The target is the small ribosomal subunit protein uS8 from Gammaproteobacteria.

Target sequence: MSMQDPISDMISRVKNAQSRGHKEVLFNSSKIKLGICKVLESKGYIKQVEVIGEKPKEEIKVILKYFEDAPVIKEFNRASKPGLRKYFSFDQIPLVKGGLGTAIMTTSKGIISSDQAKKEKLGGELICTVF

Starting nanobody, numbered sequentially along the chain: QVQLVESGGGLVQAGGSLRLSCAASGYTSSIDGMGWYRQAPGKERELVAGIIRPTGNTYYADSVKGRFTISRDNAKNTVYLQMNSLKPEDTAVYYCAALSSARGYGFYWGQGTQVTVSS

Folding the sequences together gives this model.
């Protein structure tokens, strides 16, 4: 995995840890990664997220969530990439699985879910999708 | 192929309750989620409530949180939408939908059931 896209790296680490049935996964902290994980937590895709350690070596610890021995996250995909950014107005944010999944956005008010972005009428960059 | 049969719509006074049900049949093993969408005249169809396999995770639109409850009976491949404290703005055609993983994810739709809430 290239370190040119730390968000794709995080997504891969989460997906790999889930496929192996691990209780938790750690990766280097950043404001964007933490924001994404906070949306995942609020939407119920992960059990818990916390920041451990001290700057500049903070890490994010994600407690993964399983239900009846199956991972809660079925899909977790990168949307916008370095070199090919994807921006949408609030009313044009693509639905994930007809609305049953979640798009995660960077907006002027931070990193929020697509339904929160629509509610607050905020456009922004589509970072990733989860289902 | 998946077939969806809806029931439970009707006319109710504000503050009242209705329970919608949607039975799925056919190739139901491919269903990864089911939900209720609604469309009022002149408005876009919106997701009201959804429930996802295998987790049982649920989604509710903000306008219905605390009033509507989605549940499912896996033995019958049926989802229910309990609608309490109904308001005139809940008036719409309610559609059951099933998200199937077969052939690259697609939706199957019921024919819709009218819910009318009088003031």
């Amino acid at each position: 995995m290239s370190m040119q896209d730390p968000i794709s790296d995080m997504i891969s680490r989460v997906k790999n840890a889930q496929s192996r049935g691990h209780k938790e996964v750690l990766f280097n902290s950043s404001k964007i990664k933490l924001g994404i994980c906070k949306v995942l937590e609020s939407k119920g895709y992960i059990k818990q997220v916390e920041v451990i350690g001290e700057k500049p070596k903070e890490e994010i610890k994600v407690i993964l969530k399983y239900f009846e021995d199956a991972p809660v996250i079925k899909e977790f995909n990168r949307a916008s990439k370095p070199g090919l950014r994807k921006y949408f107005s609030f009313d044009q944010i693509p639905l994930v699985k007809g609305g049953l999944g979640t798009a995660i956005m960077t907006t002027s008010k931070g990193i929020i879910s697509s339904d929160q972005a629509k509610k607050e009428k905020l456009g922004g960059e589509l970072i990733c999708t989860v289902f | 192929q998946v077939q969806l049969v809806e029931s439970g719509g009707g006319l109710v006074q504000a503050g009242g309750s209705l329970r919608l049900s949607c039975a799925a049949s056919g190739y139901t093993s491919s269903i990864d989620g089911m939900g209720w969408y609604r469309q009022a005249p002149g408005k876009e169809r919106e997701l009201v409530a959804g429930i996802i396999r295998p987790t049982g995770n649920t989604y509710y639109a903000d306008s219905v949180k605390g009033r509507f409850t989605i549940s499912r009976d896996n033995a019958k491949n049926t989802v229910y939408l309990q609608m309490n404290s109904l308001k005139p703005e809940d008036t719409a055609v309610y559609y059951c939908a099933a998200l199937s993983s077969a052939r690259g994810y697609g939706f199957y739709w019921g024919q819709g059931t009218q819910v009318t809430v009088s003031s």

All structures and binding outcomes here are computer predictions, not measurements.

The first mutant swaps the binder's Gly33 to Asp, Ile52 to Arg and Leu99 to Glu. Gly33 grazes the target's Leu100, Ile52 packs against Leu100 and Phe131, and Leu99 meets both as well as Lys97. Against the starting sequence, the predicted advantage goes to the parent. The mutant has no reliable placement, probably because three charges now face a largely nonpolar patch.

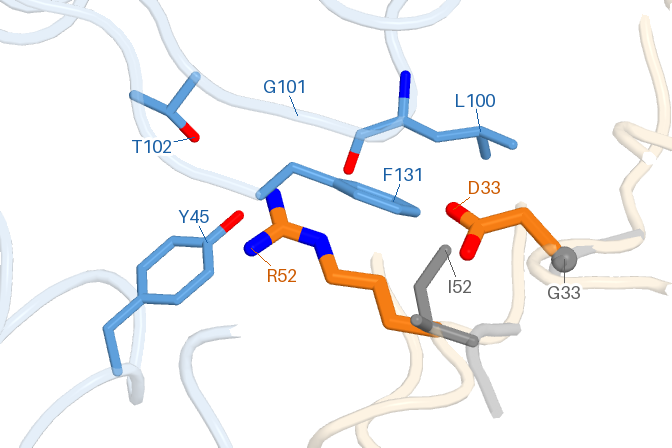
Ile52 to Arg and Gly33 to Asp are overlaid on the parent's pose near target Leu100 and Phe131, with old side chains gray, new ones orange and target residues blue. Only one of the repeated predictions is pictured each time, with dashes for its possible hydrogen bonds; some don't hold up in repeat predictions, and the text doesn't count them.

Three CDR2 swaps follow: Gly50 to Asp, Pro54 to Phe and Asn57 to Gln. The old residues only brush the target, Gly50 at Leu100, Pro54 at Phe67, Ala70 and Lys74, and Asn57 at Gly44 and Val72. The mutant's predicted affinity trails that of the parent sequence. No dependable complex emerges. All three replacements are larger, so crowding is one possible cause.

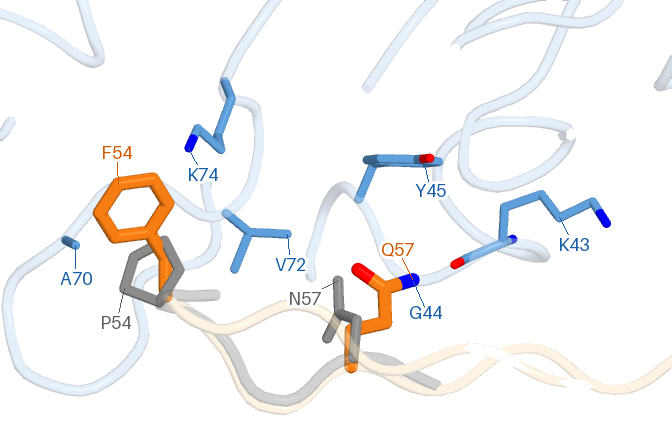
Pro54 to Phe and Asn57 to Gln are overlaid on the parent's pose near target Gly44, Val72 and Lys74.

Also in CDR2, Arg53 to Val is paired with Thr55 to Ile. Arg53 lies at the fringe of the target's Lys74, while Thr55 rests on Phe67 and Val72. Placed in the parent sequence, the pair favorably shifts predicted binding and is carried forward. Ile55 keeps both neighbors, and Val53 makes a backbone hydrogen bond to Lys74. The binder's Asn57 gains a hydrogen bond to the target's Lys43 backbone and Tyr105 reaches Glu75, though Ile52 leaves Leu100. Removing a positive charge near a lysine may help, as may offering a nonpolar surface a greasier partner.

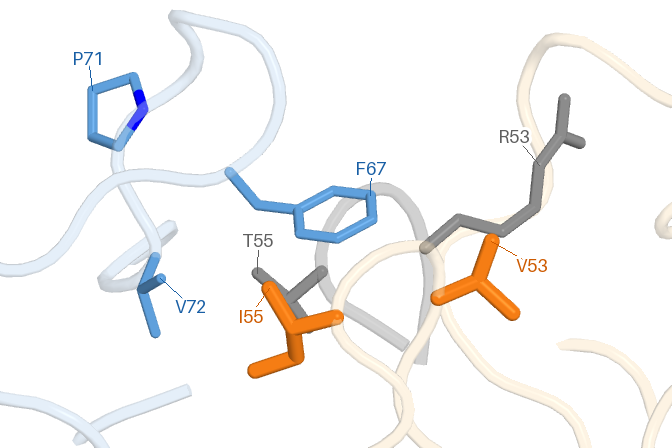
Thr55 to Ile and Arg53 to Val are shown with target Phe67, Pro71 and Val72.

The next mutant combines Gly50 to Met, Tyr105 to Thr and Phe107 to Tyr. Gly50 skirts the target's Leu100. In CDR3, Tyr105 covers the target's Glu75, Lys97 and Phe131, and Phe107 covers Lys97, Gly98 and Leu100. In terms of predicted binding, this is a large step backward from the parent sequence. Its position is unresolved, but losing the broad ring at 105 could cost packing while the other swaps add bulk.

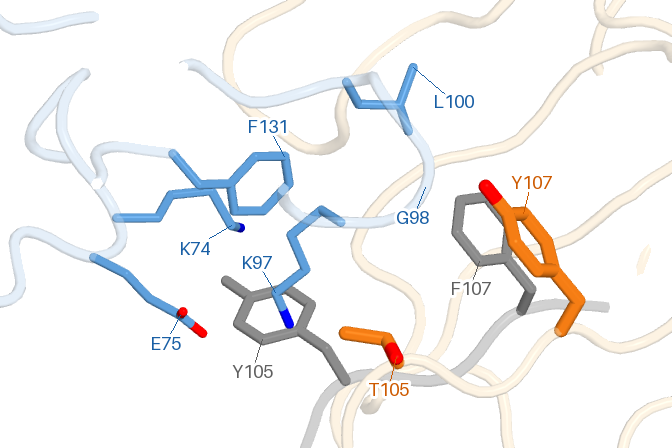
Phe107 to Tyr and Tyr105 to Thr are shown with target Glu75, Lys97, Leu100 and Phe131.

Gly33 to Leu, Ile51 to Leu and Ile52 to Tyr are tried together. The first two positions lightly touch the target's Leu100, and Ile52 leans on Phe131. Compared with this mutant, the parent sequence has a wide predicted advantage. No clear binding arrangement is found. Since the swaps add no charge, shape seems the likelier problem.

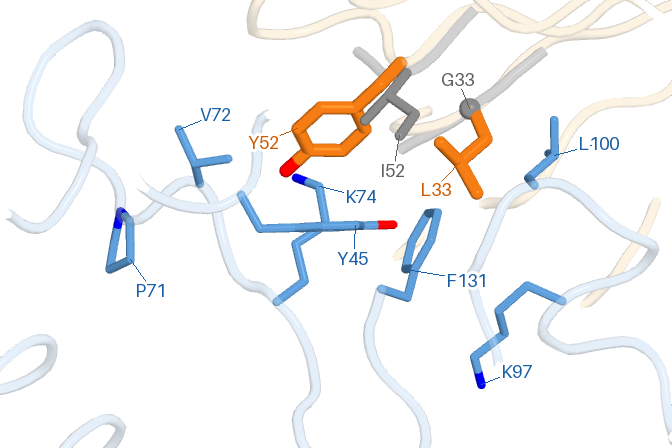
Ile52 to Tyr and Gly33 to Leu are overlaid on the parent's pose near target Leu100 and Phe131.

Another mutant carries Asp32 to Lys, Pro54 to Trp and Leu99 to Gln. Asp32, in CDR1, contacts the target's Lys74 and Phe131 and forms a salt bridge with the lysine. Pro54 now sits against Phe67, and Leu99 against Lys97, Leu100 and Phe131. The predicted affinity falls far short of the parent's. With no trustworthy structure, repulsion between the new lysine and the target's Lys74 is only one suspect, alongside tryptophan's bulk and glutamine's polarity.

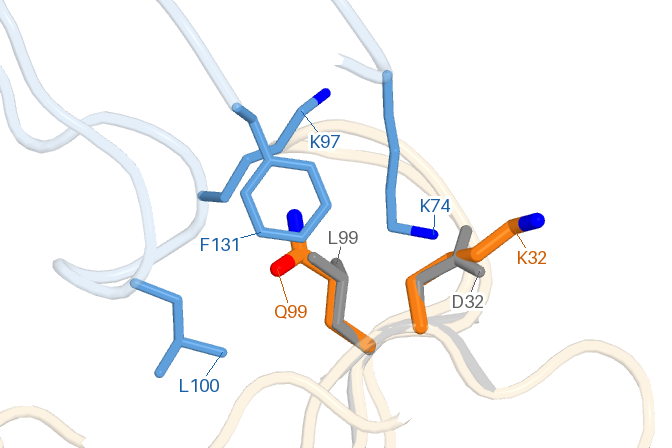
Asp32 to Lys and Leu99 to Gln are overlaid on the parent's pose near target Lys74, Lys97, Leu100 and Phe131.

Asp32 to Phe, by itself, replaces the acid that pairs with the target's Lys74 and adjoins Phe131. In this parent sequence, the swap shifts predicted binding sharply for the worse. The mutant does not settle convincingly on the target. The salt bridge becomes impossible, and the ring may not fit with the surrounding binder loops as they stand.

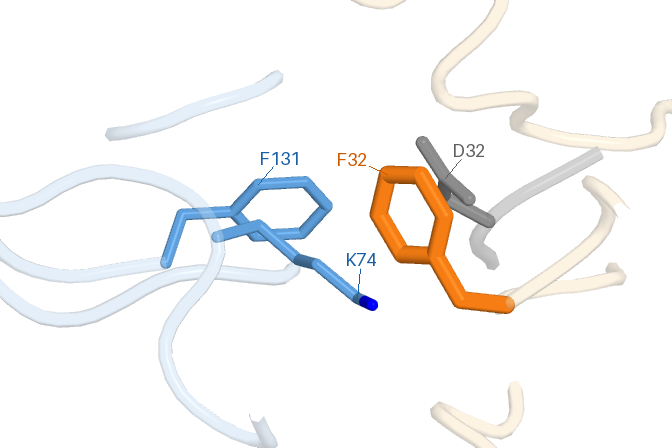
Asp32 to Phe is shown with target Lys74 and Phe131.

Gly33 to Leu is next joined by Tyr105 to Arg. The glycine borders the target's Leu100, and the tyrosine spans Glu75, Lys97 and Phe131. For predicted binding, the pair is a major setback relative to the parent sequence. The complex is again uncertain. Arginine could pair with Glu75, but it would also approach Lys97 and give up aromatic packing, and Leu33 may simply lack room.

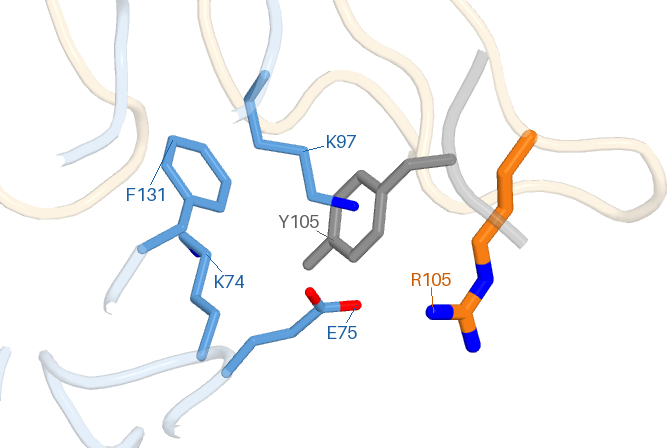
Tyr105 to Arg is overlaid on the parent's pose near target Lys74, Glu75, Lys97 and Phe131.

Pro54 to Ile alters the CDR2 residue lying against the target's Phe67. Mutant versus parent sequence is a predicted tie, and the parent stays. Ile54 extends its packing to Val72 and Lys74, while the binder's Asp32 loses its contact and salt bridge with Lys74. The gain and loss may cancel.

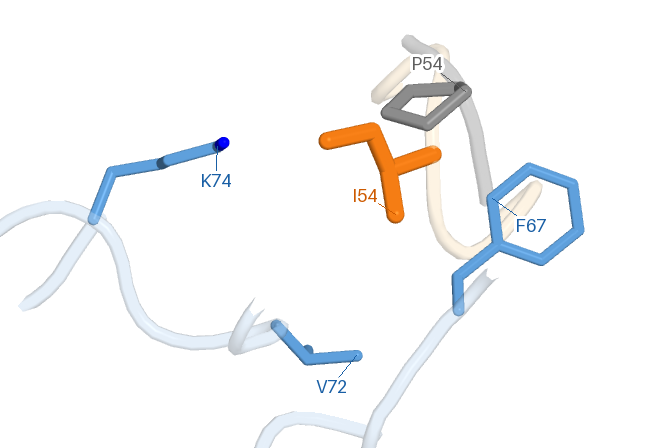
Pro54 to Ile is shown with target Phe67, Val72 and Lys74.

Leu99 to Ala shortens the CDR3 side chain that meets the target's Lys97, Leu100 and Phe131. The predicted affinity roughly equals that of the parent sequence, which is retained. Ala99 still reaches Lys97 and Phe131, but the binder's Tyr105 loses both, and the Asp32 salt bridge disappears. The contacts do not explain why this costs so little. Evidently neither leucine's full length nor that bridge is indispensable in the model.

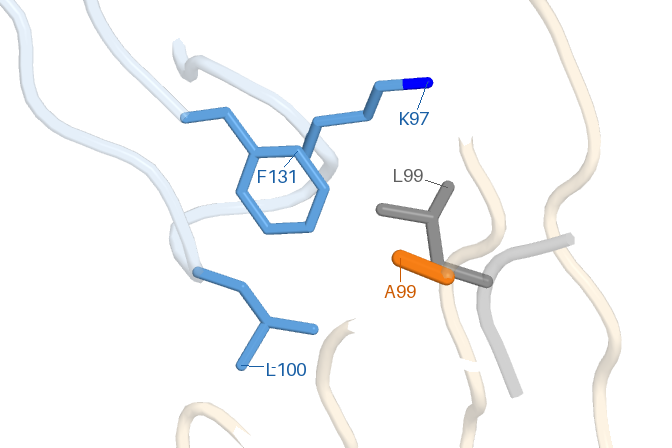
Leu99 to Ala is shown with target Lys97, Leu100 and Phe131.

Asp32 to Tyr, Pro54 to Asp and Phe107 to Arg come as a set. Asp32 engages the target's Lys74 and Phe131, Pro54 touches Phe67, and Phe107 lies along Lys97, Gly98 and Leu100. Introduced into the parent sequence, they unfavorably shift predicted binding. No firm placement results. An acid beside Phe67 and a base beside Lys97 both look poorly matched, and the ring at 32 may contribute.

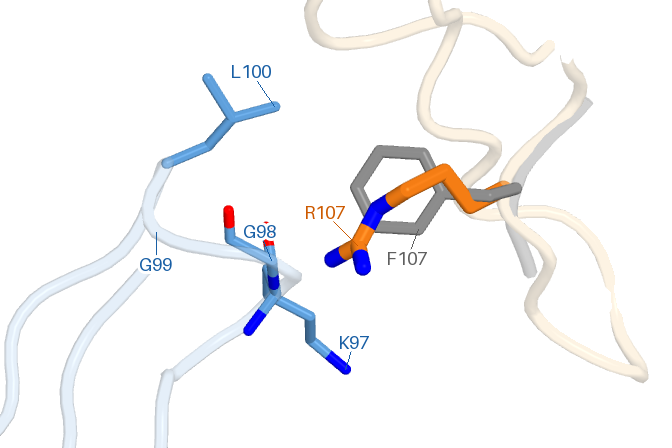
Phe107 to Arg is overlaid on the parent's pose near target Lys97, Gly98 and Leu100.

Gly106 to Thr changes a CDR3 residue with no lasting contact to the target. In terms of predicted binding, it is an improvement over the parent sequence and is kept. Thr106 makes no persistent contact either, and the binder's Asn57 loses its hydrogen bond to the target's Lys43, so contacts do not account for the gain. Threonine might stiffen the loop between Tyr105 and Phe107.

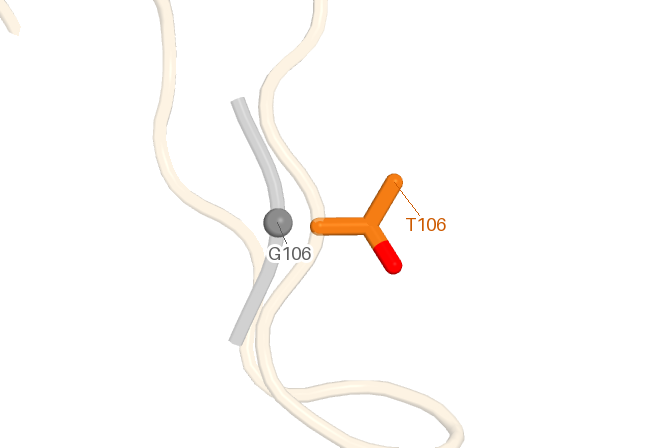
Gly106 to Thr is shown with no target residue close enough to draw.

The following mutant swaps Val53 to Tyr, Asn57 to Phe and Tyr59 to Phe. Val53 hydrogen-bonds through its backbone to the target's Lys74, Asn57 brushes Lys43 and Gly44, and Tyr59 just reaches Asp115. Between mutant and parent sequence, the predicted edge goes to the parent. Tyr53 preserves the backbone bond, Phe57 packs against Lys43, and Phe59 grazes Leu100. The binder's framework residue Leu47 loses its packing against Leu100, which may outweigh what the new rings provide.

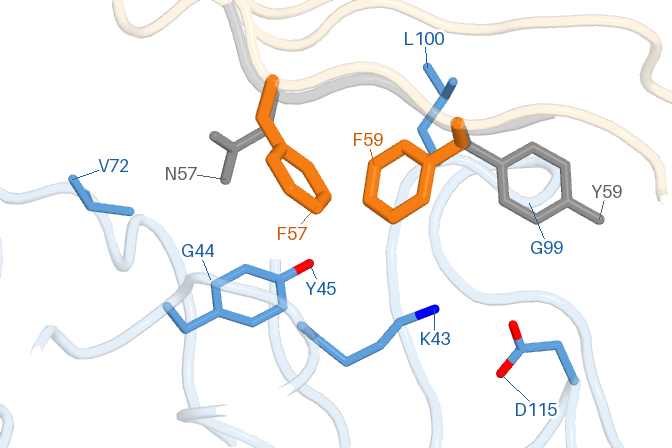
Asn57 to Phe and Tyr59 to Phe are shown with target Lys43, Gly44, Leu100 and Asp115.

Gly33 to Arg and Gly50 to Leu accompany Phe107 to Tyr. Both glycines flank the target's Leu100, which Phe107 contacts along with Lys97 and Gly98. The mutant's predicted affinity lags far behind the parent's. Its placement cannot be trusted. The glycines may matter for the space they leave around Leu100, although neither is changed alone.

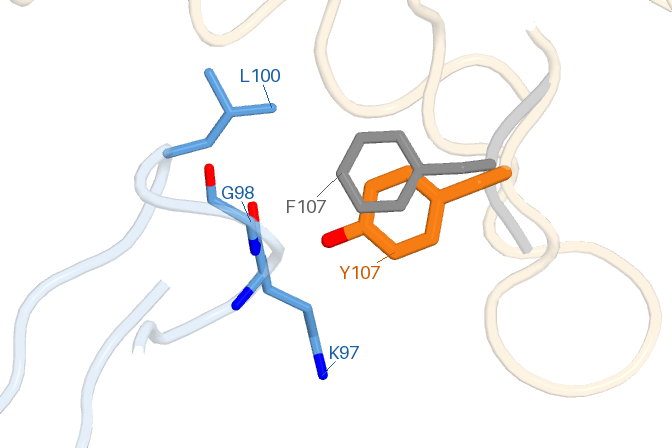
Phe107 to Tyr is overlaid on the parent's pose near target Lys97, Gly98 and Leu100.

Gly50 to Met is then combined with Pro54 to Phe and Ile55 to Leu. Gly50 is close to the target's Leu100, Pro54 contacts Phe67, and Ile55 contacts Phe67 and Val72. In the parent sequence, these swaps move predicted binding strongly in the unfavorable direction. No well-defined complex appears. Crowding at 50 or 54 would fit the earlier mutants, and leucine's effect cannot be separated.

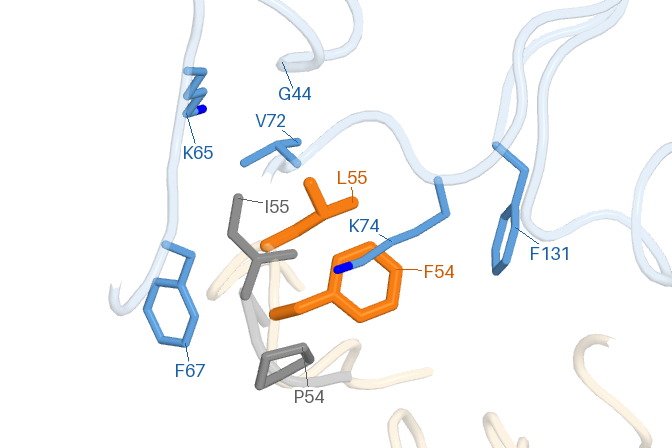
Pro54 to Phe and Ile55 to Leu are shown with target Phe67, Val72 and Lys74.

Asn57 to Phe, alone, replaces a residue in marginal contact with the target's Lys43 and Gly44. For predicted binding, it is neither a gain nor a loss, and the parent sequence stands. The ring settles against Gly44 and Val72, so it fits, but perhaps remains too exposed to add much.

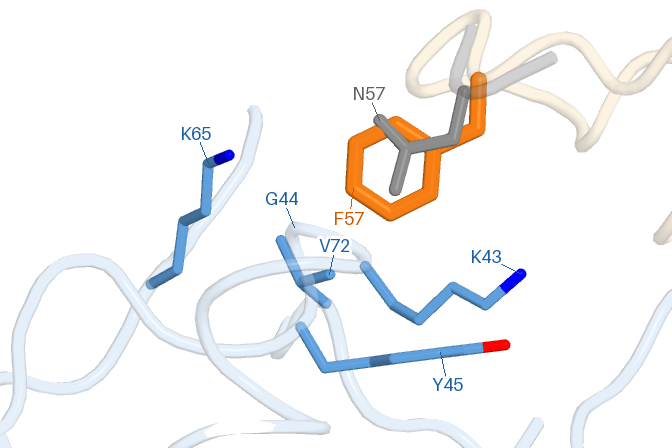
Asn57 to Phe is shown with target Lys43, Gly44 and Val72.

Asp32 to Phe, Pro54 to Ser and Asn57 to Phe are now made together. Asp32 meets the target's Lys74 and Phe131, Pro54 rests on Phe67, and Asn57 skims Lys43 and Gly44. Against the parent sequence, the mutant has a large predicted advantage and becomes the new parent.

The binder shifts on the target. Phe32 packs against Phe67, Lys74 and Phe131, Ser54 contacts Phe67 and Val72 and makes a backbone hydrogen bond to Lys65, and Phe57 moves onto Leu100. The binder's Leu47, Val53 and Ile55 pick up the target's Gly98, Phe67 and Gly44, respectively. Meanwhile Tyr37 loses its hydrogen bond to the target's Gly98, Ile52 leaves Phe131, and Ile55 leaves Phe67. Alone, Phe32 was predicted to hurt badly in an earlier parent, and Phe57 to be neutral. Replacing the rigid proline may let both rings find better sites, but no single swap can claim the gain.

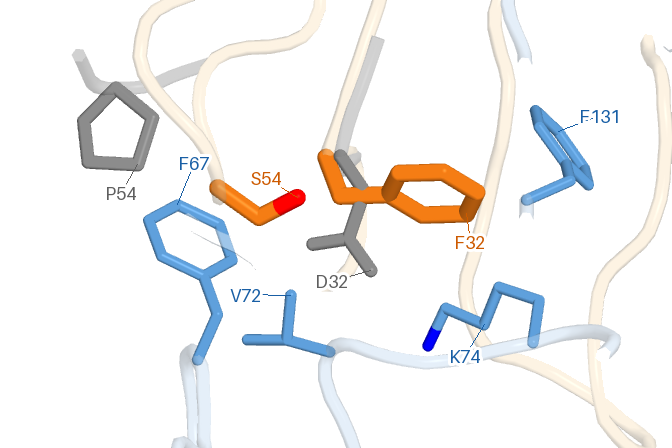
Asp32 to Phe and Pro54 to Ser are shown with the old binder overlaid on the new pose, near target Phe67, Val72, Lys74 and Phe131.

Tyr59 to Arg replaces a CDR2 ring that now lies against the target's Gly99. The predicted affinity is far below that of the parent sequence. Arg59 keeps that contact, hydrogen-bonds to the target's Gly99 and Gly101 backbones, and forms a salt bridge with Asp115, but it also comes close to the positive Lys43. The target's Phe131 exchanges the binder's Phe32 for Phe107. Repulsion, the cost of shedding water and the disturbed packing may together outweigh the new bonds.

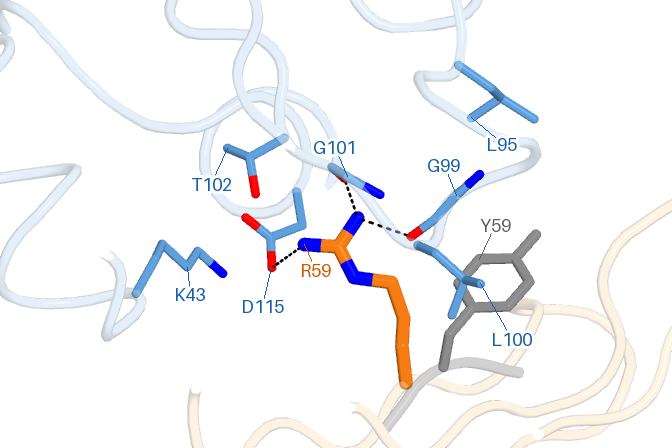
Tyr59 to Arg is shown with target Lys43, Gly99, Gly101 and Asp115.

The best design carries Asp32 to Phe, Arg53 to Val, Pro54 to Ser, Thr55 to Ile, Asn57 to Phe and Gly106 to Thr. It has a confidently modelled interface and is predicted to bind far better than the starting nanobody.

Its sequence is: QVQLVESGGGLVQAGGSLRLSCAASGYTSSIFGMGWYRQAPGKERELVAGIIVSIGFTYYADSVKGRFTISRDNAKNTVYLQMNSLKPEDTAVYYCAALSSARGYTFYWGQGTQVTVSS

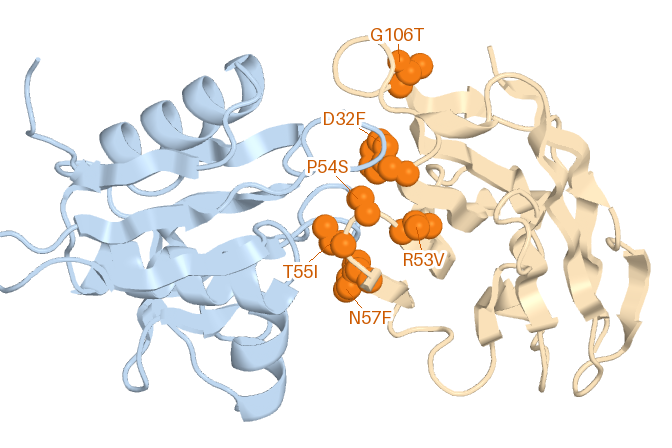
The whole final complex is shown with the target pale blue, the binder pale orange and the side chains that differ from the start as orange spheres.

The predictions favor a binder that covers two largely nonpolar regions of uS8. Around the target's Phe67, Val72 and Phe131, they favor Phe32 in combination with Ser54 and Phe57, supported by Val53, a nonpolar residue at 99, and Tyr105, which also hydrogen-bonds to the target's Glu75 and Lys97. Along the target's Gly98 to Leu100 loop, they favor the hydrophobic and aromatic binder residues Leu47, Ile52, Phe57 and Tyr59. Ile55 covers the target's Gly44 and Tyr45, and Thr106 appears to help indirectly. Further polar contacts join the binder's Ser101 to the target's Lys74 and its Asp62 to Lys118.

The predictions disfavor arginine at 59, even with a salt bridge on offer. On weaker evidence, drawn from combined swaps, they also disfavor side chains at the binder's Gly33 and Gly50, large rings at 54, replacement of Tyr105 or Phe107, and charges facing the nonpolar patches.